Fitting a helical minibinder to a Knr4/Smi1-like protein

Our target was a Knr4/Smi1-like domain-containing protein from Paenibacillus, possibly one domain of it: MLIKAFKEWSDQNEGQIEILAPTGKTTVMNKFKPSASEDKIKELSEYFSTPLPPDYISFLRLCNGASLFEDPEYGGESFLYSAQDVIHYNEASDNKIVVANILDDRILIDLELWSSGNEQYLLLCESLYSVEHTGSFYSNFETWLERFIISQGSKFWYWKTKRSFEE

Our starting point was this 84-residue minibinder: SDELEEEAEEFLERAEEIREEYEEELEEEEDEEEEEELEEEFEADMYDILFELADRFSKYDDPETLPLLMDVFSKIQEIIGLSR

Folding the sequences together gives this model.
């Protein structure tokens, strides 16, 4: 998993990396919580009526949430939720569950898509919309996170690319 | 490894070729709307390279690989920024 290599590299500099922001080169902080315990993963998996995607569970086994690309002076605005956060911010009956908050954009797992065998289960809910108005990343959590990391924390889903995420 | 380094350098070479082509086309264009379209196409081509880079190396979970990827990624981003 690219996130594992990113965490190990980030931790070599006490969580600090340099990125190229629109305003130029800047130093940001990555904070990773310890791995989720098997008890926490079991609690999360039993909370919802549908099993969670294995790639998302693998992320929690690496770290139980993270704050990525945090401004060292003003704090973080890109959060990958812990298992506890996911339970806190979602209801057991929800079909679309929020698992990350990126500058107020919410990143969701569509449990109905996942349970139907669709590996492209990840959705976007933009900051000003309700969860009934979602777009699709056409990907799973791991692929989305890889793209988020490679883009150095950019909202790459607003880039006007020639490639379709469906490809 | 040396193979990974060669592949990463090929992404950078492709990015530089796209930049050069964009700059040649931009020199011949005076219409502001057409210049915006050229810039959008250039950015799309460059972001396509960045996504391909991620997909090519996403399966390598080795800490030694990631600094190489980030170095190439940052160089490609500087090319994008210098062309804006």
């Amino acid at each position: 998993m690219l996130i594992k290599a990113f965490k190990e590299w980030s931790d070599q500099n006490e969580g600090q990396i340099e990125i190229l922001a629109p305003t130029g080169k800047t130093t940001v902080m990555n904070k990773f919580k310890p791995s989720a315990s098997e008890d926490k993963i079991k609690e999360l998996s039993e909370y919802f009526s549908t099993p969670l995607p294995p790639d998302y569970i693998s992320f929690l086994r690496l770290c139980n949430g993270a704050s990525l690309f945090e401004d060292p002076e003003y704090g973080g605005e890109s959060f990958l939720y812990s298992a506890q956060d996911v339970i806190h911010y979602n209801e057991a009956s929800d079909n679309k569950i929020v698992v990350a908050n990126i500058l107020d954009d919410r990143i969701l797992i569509d449990l109905e898509l996942w349970s139907s065998g669709n590996e492209q289960y990840l959705l976007l809910c933009e900051s000003l919309y309700s969860v009934e108005h979602t777009g699709s990343f056409y990907s799973n959590f791991e692929t989305w996170l890889e793209r988020f990391i490679i883009s150095q924390g950019s909202k790459f889903w607003y880039w006007k690319t020639k490639r379709s995420f469906e490809e | 490894s040396d193979e990974l380094e060669e592949e990463a350098e090929e992404f950078l070479e492709r990015a530089e070729e796209i930049r050069e082509e964009y700059e040649e086309e931009l020199e011949e264009e005076e219409d502001e709307e057409e210049e915006e379209e050229l810039e959008e196409e250039f950015e799309a081509d460059m972001y396509d390279i960045l996504f391909e880079l991620a997909d090519r190396f996403s399966k390598y979970d080795d800490p030694e690989t990631l600094p190489l990827l980030m170095d190439v990624f940052s160089k490609i981003q500087e090319i994008i920024g210098l062309s804006r």

The site combined the target's first helix, including L2, A5, F6 and W9, with a later helical stretch around I150 and the loop running from W159 to F165. The binder's second helix lay against that later stretch and the loop, while its third reached W9, Q152 and L20. Every structure and binding effect you will hear about was computed, and none was measured.

We began with P67V, in the binder's third helix, and predicted recognition of the target was intact. Valine leaned against the target's W9 just as proline had, so either small nonpolar side chain seemed adequate there. We kept the starting design.

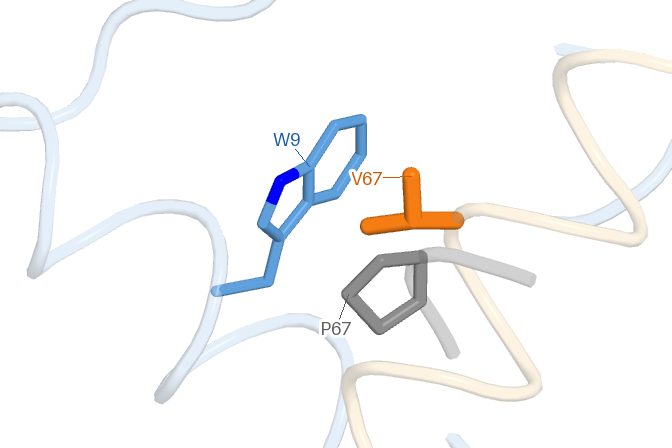
P67V beside the target's W9, with the old side chain gray, the new one orange and target residues blue. In every panel, a dashed line is a polar contact in that particular model; the discussion ignores those that don't recur across predictions.

For the binder carrying P63Y, modelled association was on par with the starting design. Proline, in the third helix, had touched the target's E8, and tyrosine spread across A5, E8, W9 and Q12. Covering more of this partly polar surface brought no evident benefit, and proline stayed.

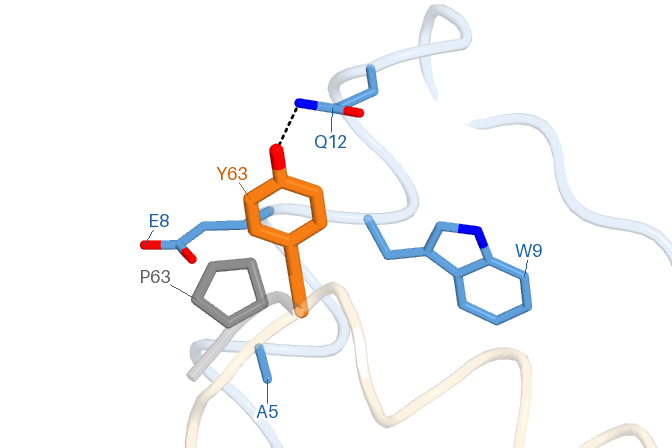
P63Y with the target's A5, E8, W9 and Q12.

Next came L66M, which won on predicted affinity and became the best design so far. This third-helix position met the target's L2, A5, F6 and W9 both before and after. Methionine is unbranched and flexible, so it may have settled more comfortably among the same hydrophobic neighbors. Elsewhere, the binder's S58 gained a backbone hydrogen bond with the target's L2, and its D61 a salt bridge with K4, although its D55 came near the like-charged E146.

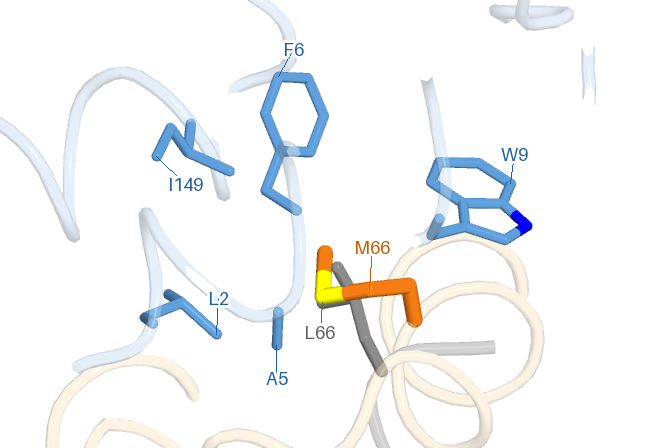
L66M among the target's L2, A5, F6, W9 and I149.

In the D48S variant, computed recognition was unchanged. The second-helix aspartate had hydrogen-bonded to the target's T161, whereas the shorter serine only grazed T161 and K162. That bond was apparently dispensable, but we gained nothing and retained aspartate.

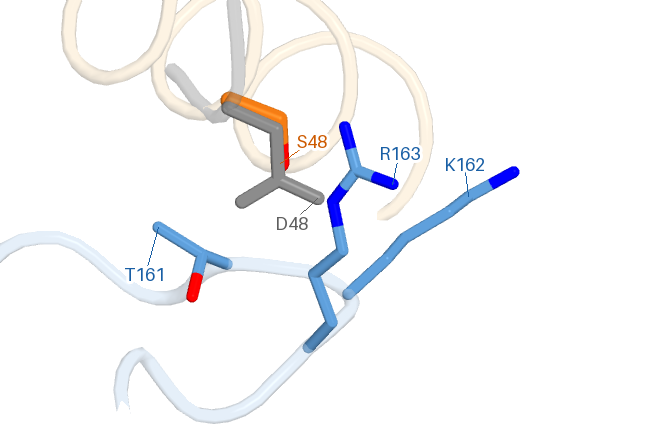
D48S near the target's T161, K162 and R163.

With L69Y, association was predicted to be less favorable than for the best design so far. Leucine, in the third helix, had touched the target's L2 and I150. Tyrosine stayed against I150 and hydrogen-bonded to its backbone, but lost L2, and the binder's recently gained bonds to L2 and K4 disappeared. The bulkier ring may have unsettled that end of the interface, and we left it behind.

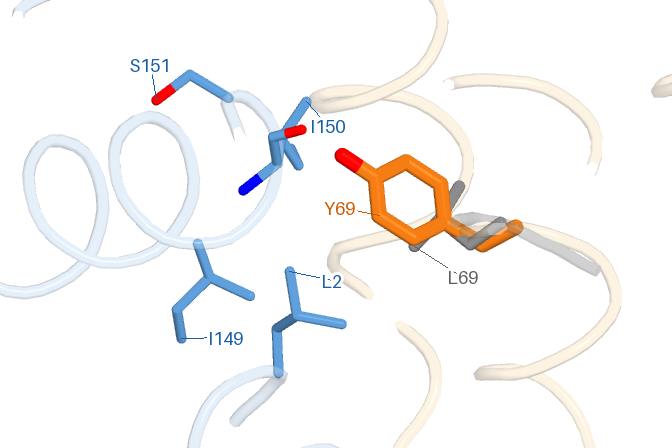
L69Y with the target's L2, I149, I150 and S151.

The E40Y variant tied on modelled affinity. Glutamate, in the second helix, had scarcely reached the target's K160, while tyrosine rested against it. A ring beside a flexible lysine at the rim probably contributed little, and we did not keep it.

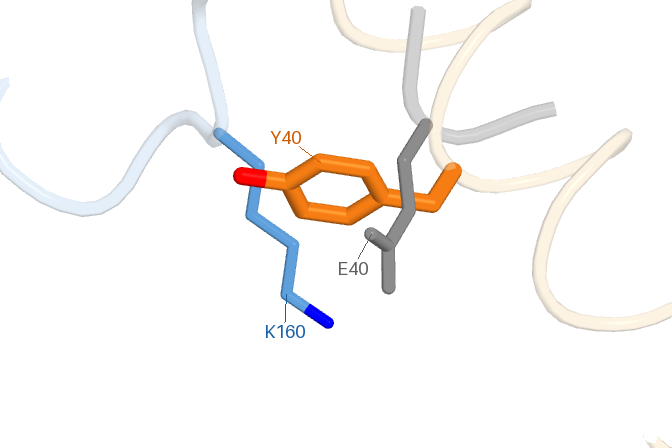
E40Y beside the target's K160.

After E52G, predicted recognition was again preserved. This second-helix glutamate had formed a salt bridge with the target's R163 at the start, but had no lasting contact in the best design so far. Glycine had none either, so there seemed little to lose. Glutamate remained.

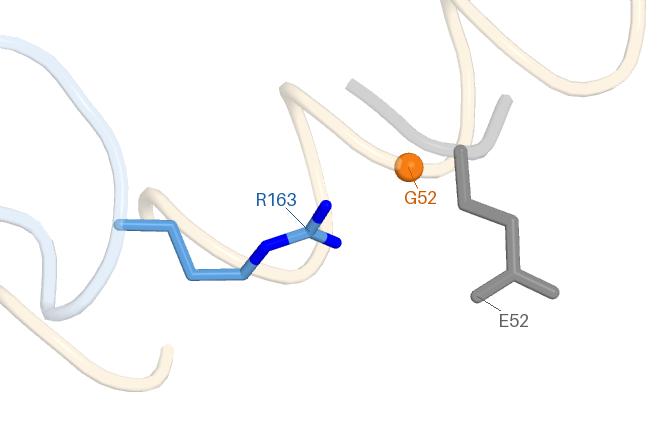
E52G near the target's R163.

For D62N, computed association matched the best design so far. Both versions of this binder loop residue only brushed the target's A5. The neighboring D61 lost its salt bridge to the target's K4 without apparent cost, and we carried nothing forward.

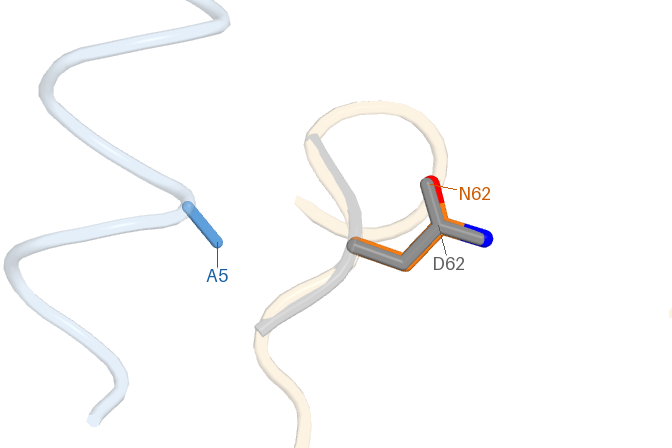
D62N near the target's A5.

R84Y, at the binder's very end, came out level on predicted affinity. Arginine had lain against the target's P22, while tyrosine only skimmed P22 and G24. Several contacts shifted elsewhere, but the tail itself appeared to matter little, and we kept arginine.

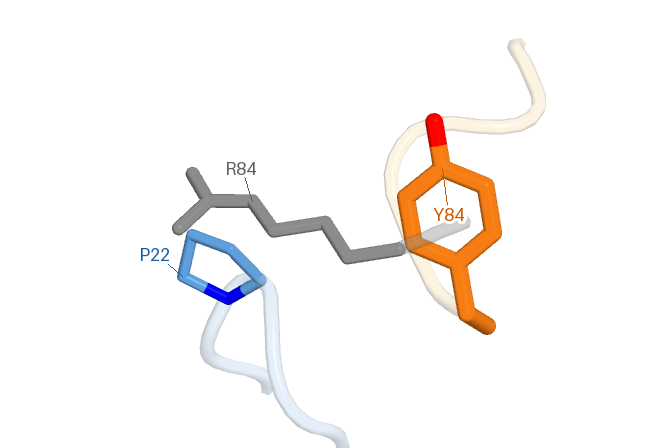
R84Y near the target's P22, with the old binder overlaid on the new pose.

In the S58A variant, modelled recognition was better. Serine, in the second helix, had touched the target's E146 and made that backbone hydrogen bond with L2. Alanine instead made nonpolar contact with L2. It suits a helix and has no hydroxyl to strip of water, either of which could have helped. The binder's F51 also reached the target's I150, and its D48 paired with R163. The best design so far now carried L66M and S58A.

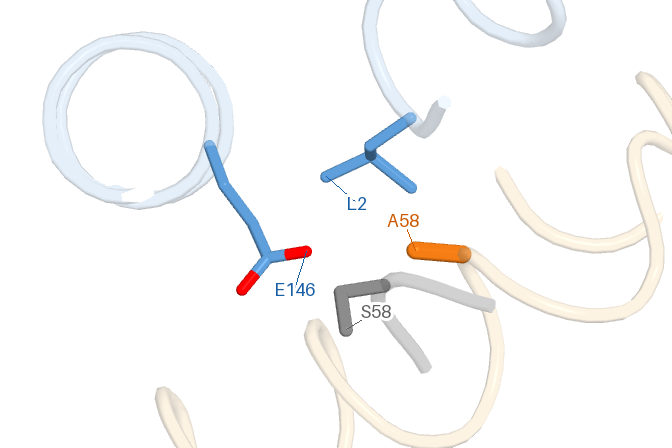
S58A with the target's L2 and E146.

For the binder carrying D61N, association was disfavored in the prediction. The loop aspartate had rested against the target's K4, and asparagine moved to M1. Losing a negative charge near lysine was a plausible cause, though a tentative one, since the earlier salt bridge there had proved expendable. We retained aspartate.

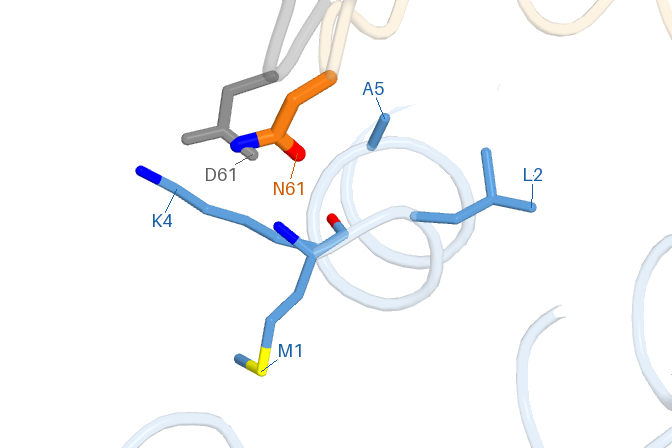
D61N with the target's M1, L2, K4 and A5.

The M66E variant lost heavily on predicted affinity. Methionine had nestled among the target's L2, A5, F6 and W9, but with glutamate the complex could not be placed reliably, so we had no new contacts to interpret. Burying a charge in that hydrophobic patch was probably too costly, and methionine stayed.

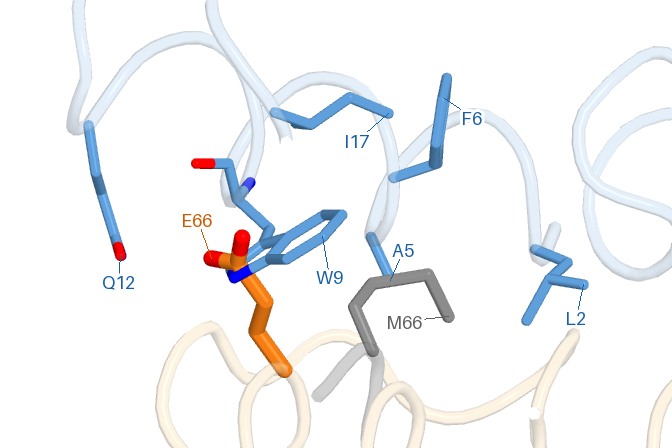
M66E overlaid on the earlier design's pose, among the target's L2, A5, F6, W9, Q12 and I17.

With M66I, computed recognition was poorer. Isoleucine kept the target's A5, F6 and W9 but lost L2, as did the binder's A58. Both leucine and methionine had reached L2, which suggested that shape mattered alongside hydrophobicity, and that branching next to the backbone fitted less well. We again kept methionine.

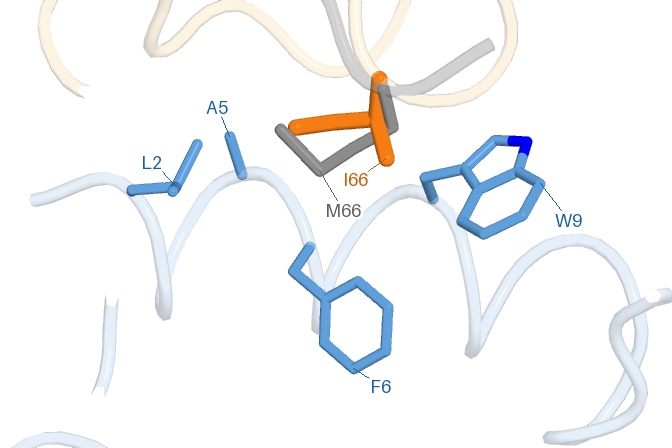
M66I among the target's L2, A5, F6 and W9.

For A44F, modelled association fell below that of the best design so far. The second-helix alanine had sat against the target's T161 and R163. Phenylalanine met K160, T161 and K162 instead, while the binder lost its F51 contact with I150 and its A58 contact with L2. The large ring may have nudged the helix out of place, so we set it aside.

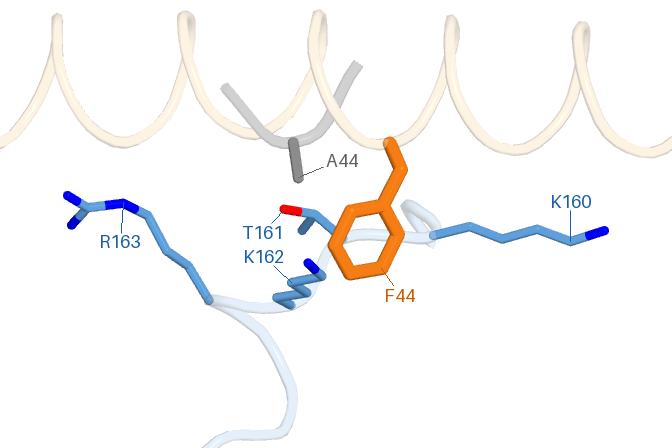
A44F beside the target's K160, T161, K162 and R163.

A44Q lost on predicted affinity too. Glutamine gave up the target's T161 and R163 for K160, and the salt bridge from the binder's D48 to R163 vanished. With both an aromatic and a polar replacement faring worse, size looked like the common problem. Alanine stayed.

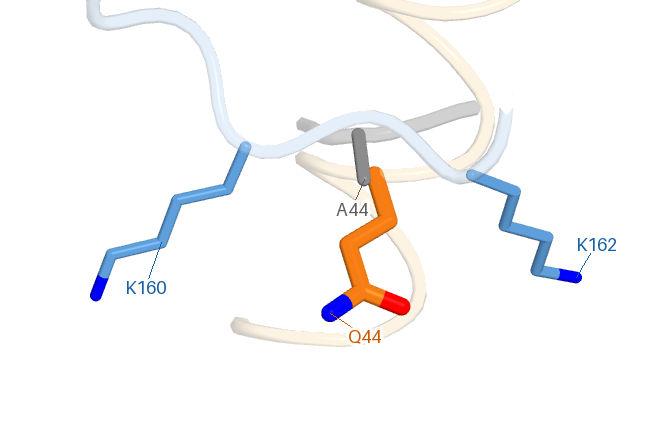
A44Q near the target's K160 and K162, with the old binder overlaid on the new pose.

In the A54L variant, predicted recognition was far better, and we kept the replacement. Alanine, in the second helix, had touched only the target's I150. Leucine held that contact and extended to R147, S151, F156 and W159, apparently filling a largely hydrophobic hollow. The binder's F51 lost I150 here, as it had in several poorer variants, so that contact alone was no guide to the outcome.

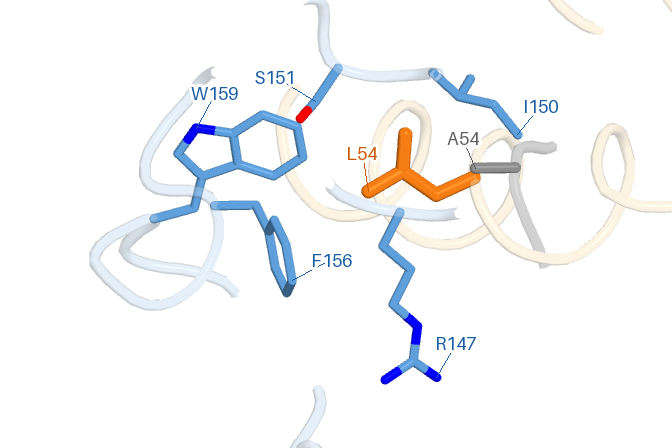
A54L among the target's R147, I150, S151, F156 and W159, with the old binder overlaid on the new pose.

That left the overall best design, combining L66M, S58A and A54L. It had a confidently modelled interface and was predicted to bind far better than the start.

Here is its sequence: SDELEEEAEEFLERAEEIREEYEEELEEEEDEEEEEELEEEFEADMYDILFELLDRFAKYDDPETMPLLMDVFSKIQEIIGLSR

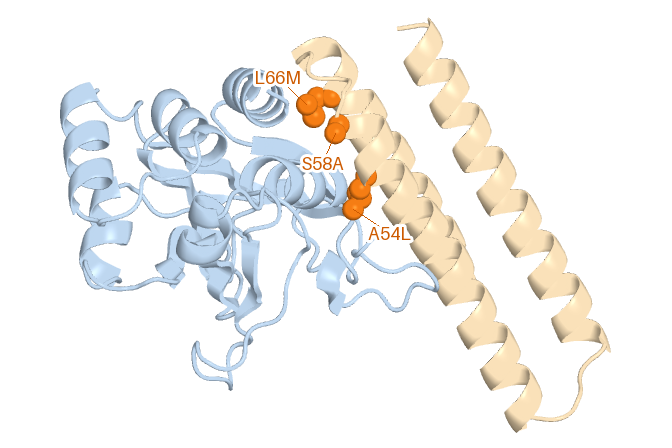
The final complex, with the target pale blue, the binder pale orange and the side chains changed by A54L, S58A and L66M as orange spheres.

So what did this target want? The predictions favored well-fitted hydrophobic side chains in two places: leucine at binder position 54, beside the target's I150, F156 and W159, and methionine at 66, against the target's L2, A5, F6 and W9. The binder's Y47, F51, M70 and F73 surrounded these with further nonpolar contacts, though we never varied them. Alanine was preferred at binder positions 44 and 58, leucine at 69 and aspartate at 61.

The predictions argued most strongly against glutamate at binder position 66, and also against isoleucine there, larger side chains at 44, tyrosine at 69 and asparagine at 61. The replacements tried at 40, 48, 52, 62, 63, 67 and 84 made little difference. Added bulk was favored where there seemed to be a hydrophobic hollow to fill, while extra contacts along the rim brought no predicted gain.